The target is the acyl-CoA thioester hydrolase YbgC from Gammaproteobacteria: MRFHKLGNIQMEKKSHHKWPIRVYYEDTDAGGVVYHARYVAFFERARTELLREKGFSQIALLEQDVAFAVRKMNLEFHRPAVLDDSLIVETVINKVNHASIQFHQSLYNSQNGLLLSEANVVVASVSKQNMKAIRLPGFIKVGFSCE

The starting design is a 92-residue minibinder: GKEQKEQYKKERDQLVEYVDDLVNAVINLLRNSKNKSEEIKKVRDQFFVLDDQFFDVFEKAEKNDSEELLEKMIKIYYQMIDKYYQLKKLAQ

The binder's three helices meet the target's N-terminal loop from Arg2 onward, a strand and loop spanning Lys95 to His98, and a C-terminal region that includes Arg135 and the helical residues Lys141 to Ser145. All structures and binding outcomes here come from computation, and none has been measured.

Each variant is built on, and compared with, the best design so far, called the template. Swapped residues always belong to the binder, and the partners they touch belong to the target.

The first variant combines valine 16 to alanine in helix 1 with tyrosine 85 to phenylalanine in helix 3. Val16 rests against the target's His98, and Tyr85 against Leu6. The pair outperforms the starting design in silico and becomes the template. Ala16 has no lasting partner, while Phe85 keeps the Leu6 contact. A ring without a hydroxyl may suit that leucine, or a smaller residue may ease crowding near His98, but neither swap can be credited alone.

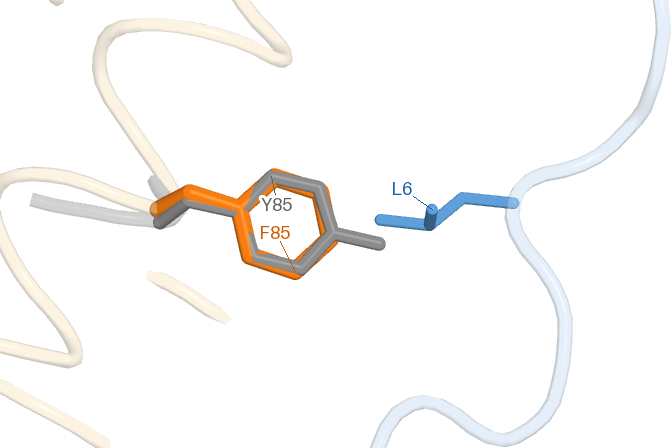
Tyrosine 85 to phenylalanine beside the target's Leu6, with the old side chain gray, the new one orange and target residues blue. In every panel, a dashed line is a polar contact in that particular model; the description keeps to bonds found in a majority of the models.

Next comes arginine 31 to tryptophan in helix 1. Arg31 lies against Ser15 and Glu147, hydrogen-bonds to the backbone of Lys13, and shares a backbone-to-backbone bond with Ser145. The swap is predicted to be neutral and is not kept. Tryptophan retains the Ser145 bond and leans on Lys14, Cys146 and Glu147, apparently an even trade.

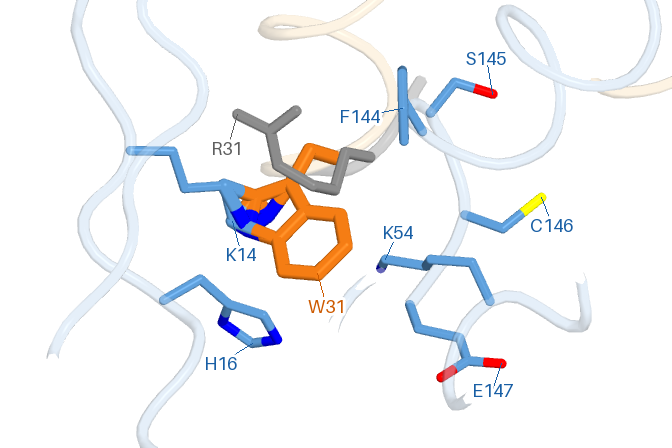
Arginine 31 to tryptophan, with target residues including Lys14, Ser145 and Glu147.

Glutamate 11 to tyrosine replaces a helix 1 residue that forms a salt bridge with Arg2 and touches Phe3. The modelled interaction stays about the same, as does the template. The ring contacts both residues, which may make up for the lost charge pair.

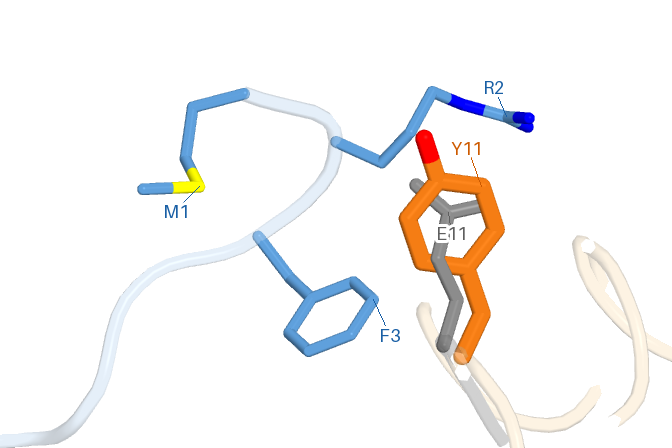
Glutamate 11 to tyrosine near the target's Met1, Arg2 and Phe3.

In helix 2, phenylalanine 58 to proline alters a residue that only grazes His98. This variant underperforms in silico and is dropped. Proline finds no partner, and the neighboring binder residue Glu59 loses its salt bridge with Arg135. Proline lacks the backbone NH that helical hydrogen bonding needs, so local distortion is a likely cause.

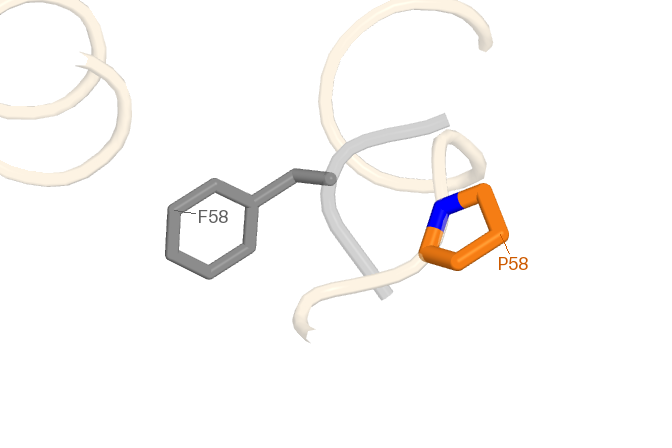
Phenylalanine 58 to proline, with the old binder laid onto the new pose and no target residue close enough to draw.

Glutamate 59 to valine changes that neighbor, whose contact is the Arg135 salt bridge. The swap is computed to be unfavorable and is set aside. Valine makes no stable contact, and new ones from the binder's Phe48 and Asp52 do not compensate. Arg135 probably favors an acid here, and valine is also a poor helix former.

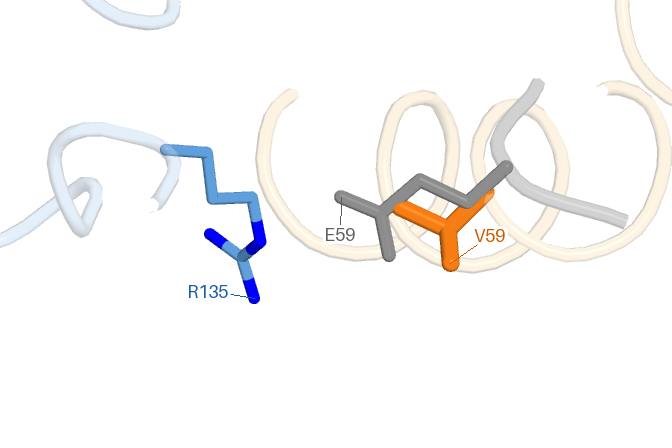
Glutamate 59 to valine beside the target's Arg135.

Back in helix 1, asparagine 28 to aspartate affects a residue lying against Glu12. The modelled interaction gets stronger, and this variant becomes the template. Asp28 still touches Glu12 and adds a salt bridge with Lys14. Because the two side chains are nearly the same shape, the new charge pair is the likely source of the gain.

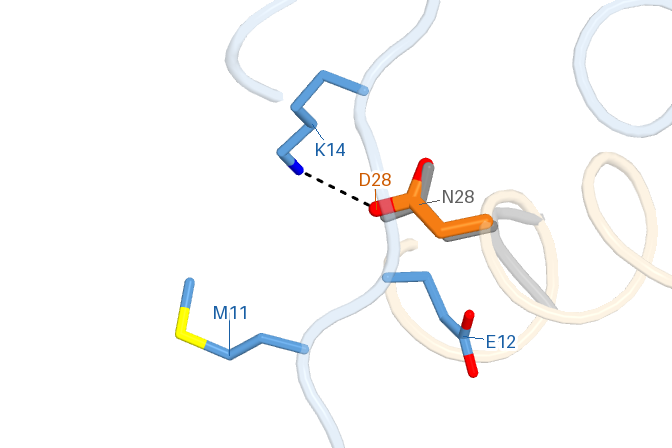
Asparagine 28 to aspartate near the target's Met11, Glu12 and Lys14.

One turn away is asparagine 24 to threonine. Asn24 contacts Lys95 and Val96 and hydrogen-bonds to the Val96 backbone. The swap is predicted to be beneficial and joins the template. Threonine keeps the hydrogen bond but gives up the other contacts, while the binder's Ile27 gains contact with Ser145 and its Tyr78 with His4. A compact hydroxyl side chain may let the surrounding surfaces settle together.

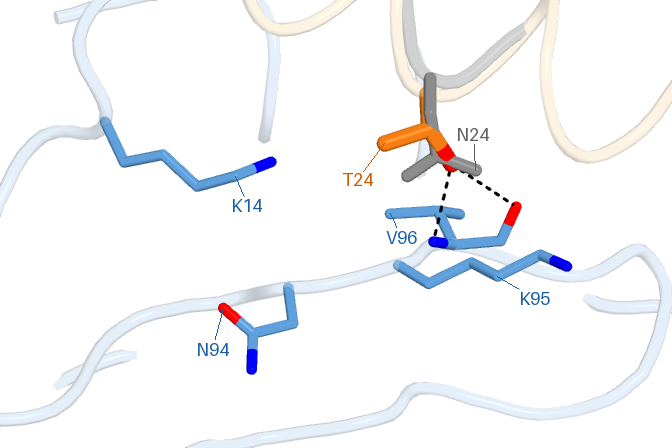
Asparagine 24 to threonine near the target's Lys14, Asn94, Lys95 and Val96.

Tyrosine 78 to threonine shortens a helix 3 residue that sits against Phe3 and His4 and hydrogen-bonds to both the backbone and side chain of His4. Predicted binding is essentially unchanged, and the template stands. Thr78 holds none of these contacts, suggesting that they contribute less than their appearance implies.

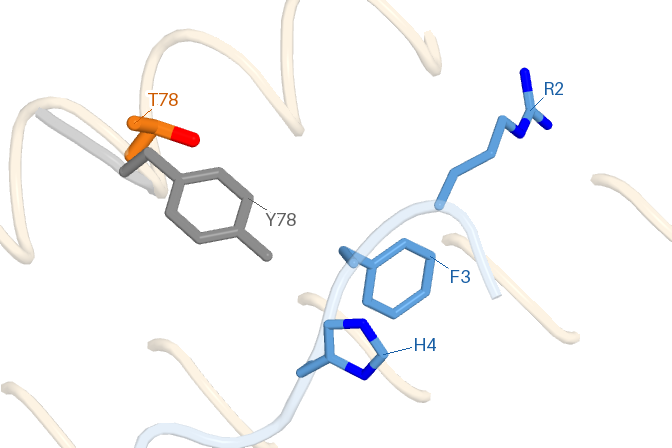
Tyrosine 78 to threonine beside the target's Arg2, Phe3 and His4.

Also in helix 3, glutamate 67 to alanine replaces a salt-bridge partner of Arg2. The swap is expected neither to help nor to hurt, and is not adopted. Alanine has no steady partner. A charge pair at the target's probably mobile N-terminus may be worth little.

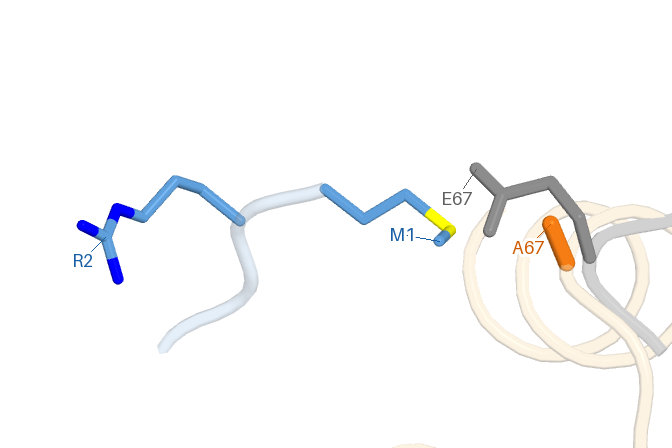
Glutamate 67 to alanine near the target's Met1 and Arg2.

Arginine 31 to leucine revisits the residue that links Lys13 and Ser15 with Ser145 and Glu147. It is predicted to be deleterious, so arginine stays. Leucine only rests against Ser145, without either hydrogen bond, and the binder's Asp28 loses its bridge to Lys14. Tryptophan kept a backbone bond here, so the loss of polar anchoring may be what separates the two.

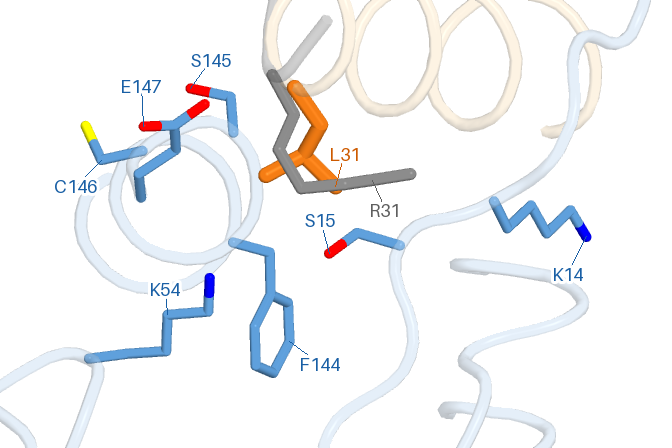
Arginine 31 to leucine, with target residues including Lys14, Ser15, Ser145 and Glu147.

Another variant pairs isoleucine 27 to methionine with leucine 29 to glycine, both in helix 1. Ile27 nestles among Val96, Lys141, Phe144 and Ser145, and Leu29 touches Glu12. The modelled interaction gets much weaker, and both swaps are discarded. Met27 loses Ser145, and Gly29 scarcely reaches Glu12. Glycine may destabilize the helix, and flexible methionine may fit less snugly, but their shares cannot be separated.

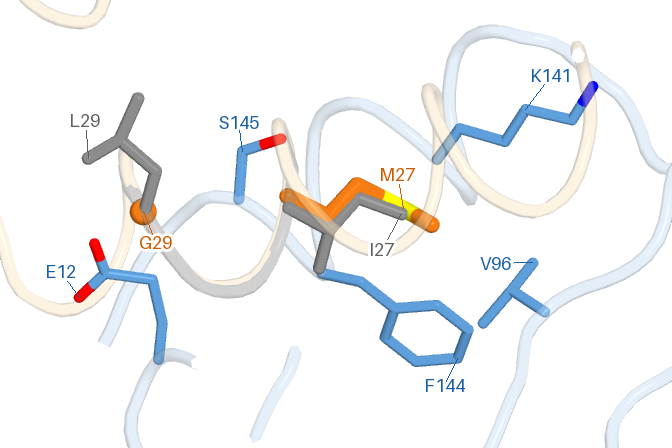
Isoleucine 27 to methionine and leucine 29 to glycine, with the target's Glu12, Val96, Lys141, Phe144 and Ser145.

Leucine 30 to arginine changes a helix 1 residue that leans on Ser145. This is expected to hurt, and leucine is retained. Arg30 merely brushes Glu12 through Ser15 and Glu147, while the binder's Asp28 and Leu29 lose touch with Glu12. A long cation near Lys13 and Lys14 may unsettle this part of the interface.

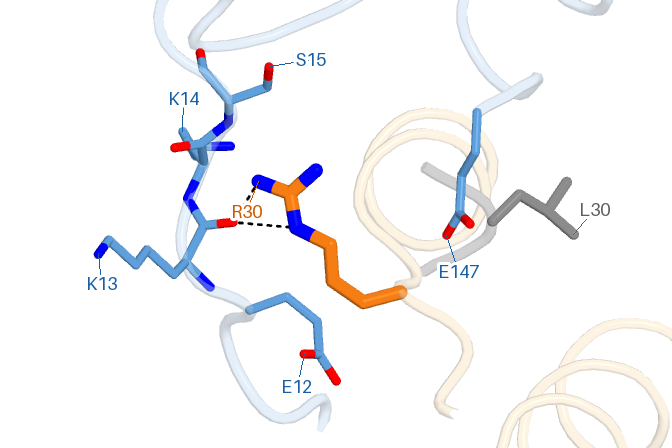
Leucine 30 to arginine, with the old binder laid onto the new pose, near the target's Glu12 through Ser15 and Glu147.

Tyrosine 78 to tryptophan enlarges the ring that contacts Phe3 and hydrogen-bonds to His4. The variant performs like the template in silico and does not replace it. Trp78 keeps only a packing contact with His4, again suggesting that the tyrosine's bonds are dispensable.

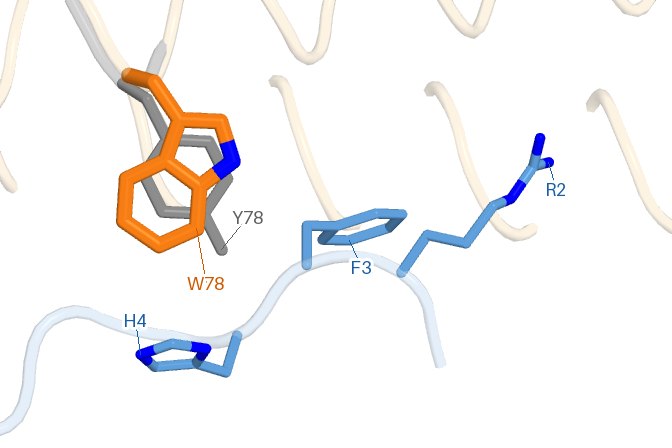
Tyrosine 78 to tryptophan beside the target's Arg2, Phe3 and His4.

Arginine 31 to glutamine comes together with lysine 88 to arginine in helix 3. Arg31 reaches Lys13, Ser15, Ser145 and Glu147, while Lys88 touches Gln10. The combination is computed to be neutral and is not kept. Gln31 contacts Ser145 and hydrogen-bonds to the Phe144 backbone, and Arg88 adds a bond to the Asn8 backbone. This fits a preference for some polar anchor at position 31, although the two swaps could offset each other.

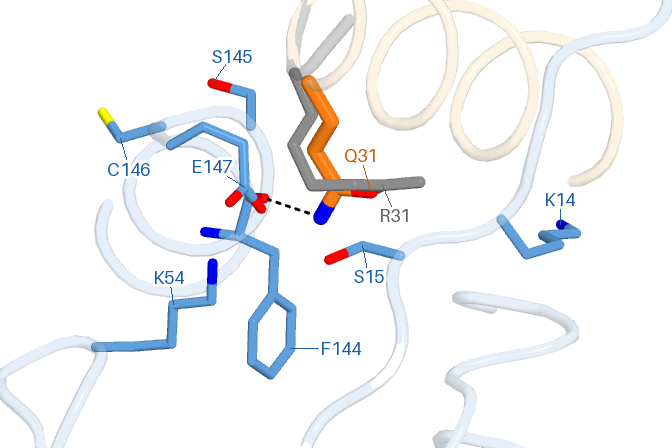
Arginine 31 to glutamine, with target residues including Ser15, Phe144, Ser145 and Glu147.

Lysine 88 to arginine also appears alongside tyrosine 78 to aspartate. In the template, Lys88 meets Gln10, and Tyr78 meets Phe3 and His4. The modelled interaction hardly moves, so neither swap is carried forward. Asp78 has no persistent contact, whereas Arg88 hydrogen-bonds to Gln10 and the Asn8 backbone. Extra bonds along this loop evidently need not bring a net predicted gain.

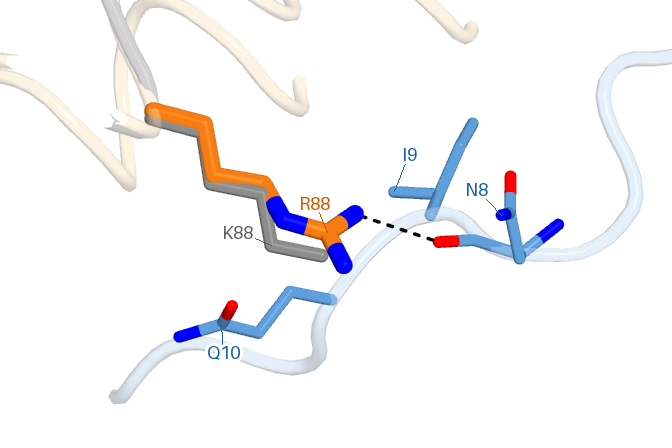
Lysine 88 to arginine near the target's Asn8, Ile9 and Gln10.

Tyrosine 77 to phenylalanine removes the hydroxyl from a helix 3 residue that hydrogen-bonds to the backbones of His4 and Leu6. The prediction is neutral, leaving the template in place. Phe77 only skims His4. Water may satisfy those backbone groups about as well as the hydroxyl does.

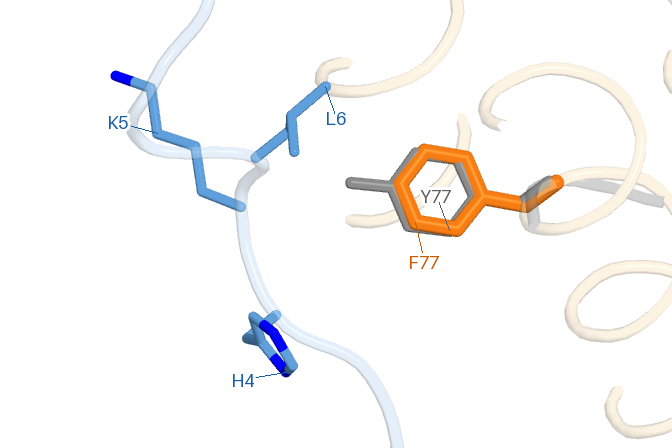
Tyrosine 77 to phenylalanine beside the target's His4, Lys5 and Leu6.

Alanine 16 to arginine puts a long side chain where the template has no steady contact. The variant underperforms in silico and is not retained. Arg16 reaches His98, but the binder's Asp20 loses its packing against that histidine. Arginine may crowd an existing partner, consistent with small alanine being well tolerated here.

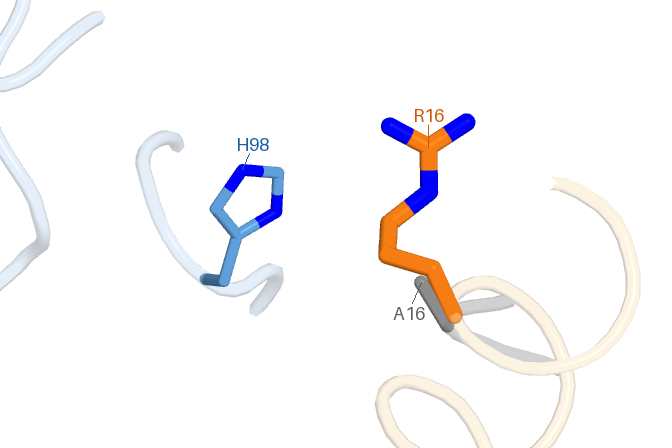
Alanine 16 to arginine beside the target's His98.

The best design overall carries valine 16 to alanine, asparagine 24 to threonine, asparagine 28 to aspartate and tyrosine 85 to phenylalanine. It far outperforms the starting design in silico, and its interface is predicted with confidence.

Its sequence is: GKEQKEQYKKERDQLAEYVDDLVTAVIDLLRNSKNKSEEIKKVRDQFFVLDDQFFDVFEKAEKNDSEELLEKMIKIYYQMIDKYFQLKKLAQ

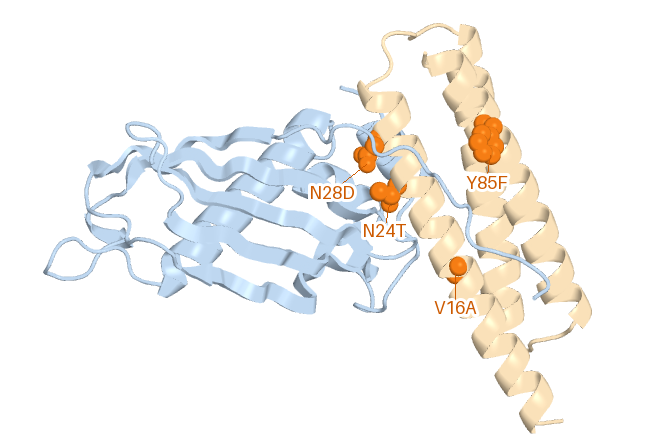
The whole final complex, with the target pale blue, the binder pale orange and side chains that differ from the start as orange spheres.

For this target, the predictions favor a binder anchored through helix 1 and supported by helix 2. They favor a compact hydrogen-bonding residue at binder position 24 facing the target's Val96 backbone, an acid at 28 for Lys14, and an acid at 59 for Arg135. Leucine suits position 30 beside Ser145, and position 31 appears to need a residue that preserves hydrogen bonding to the target's backbone. Ile27 with Leu29, and Ala16 with Phe85, are supported only as pairs. The binder's Asp20 at His98, Phe48 at Val142 and Asp51 at Lys141 also form part of the modelled interface, but remain untested.

Binder positions 11, 67, 77, 78 and 88, which face the target's N-terminal loop, tolerate the swaps tried without a predicted gain. The predictions argue against arginine at 16 or 30, leucine at 31, valine at 59, proline within helix 2, and methionine at 27 combined with glycine at 29.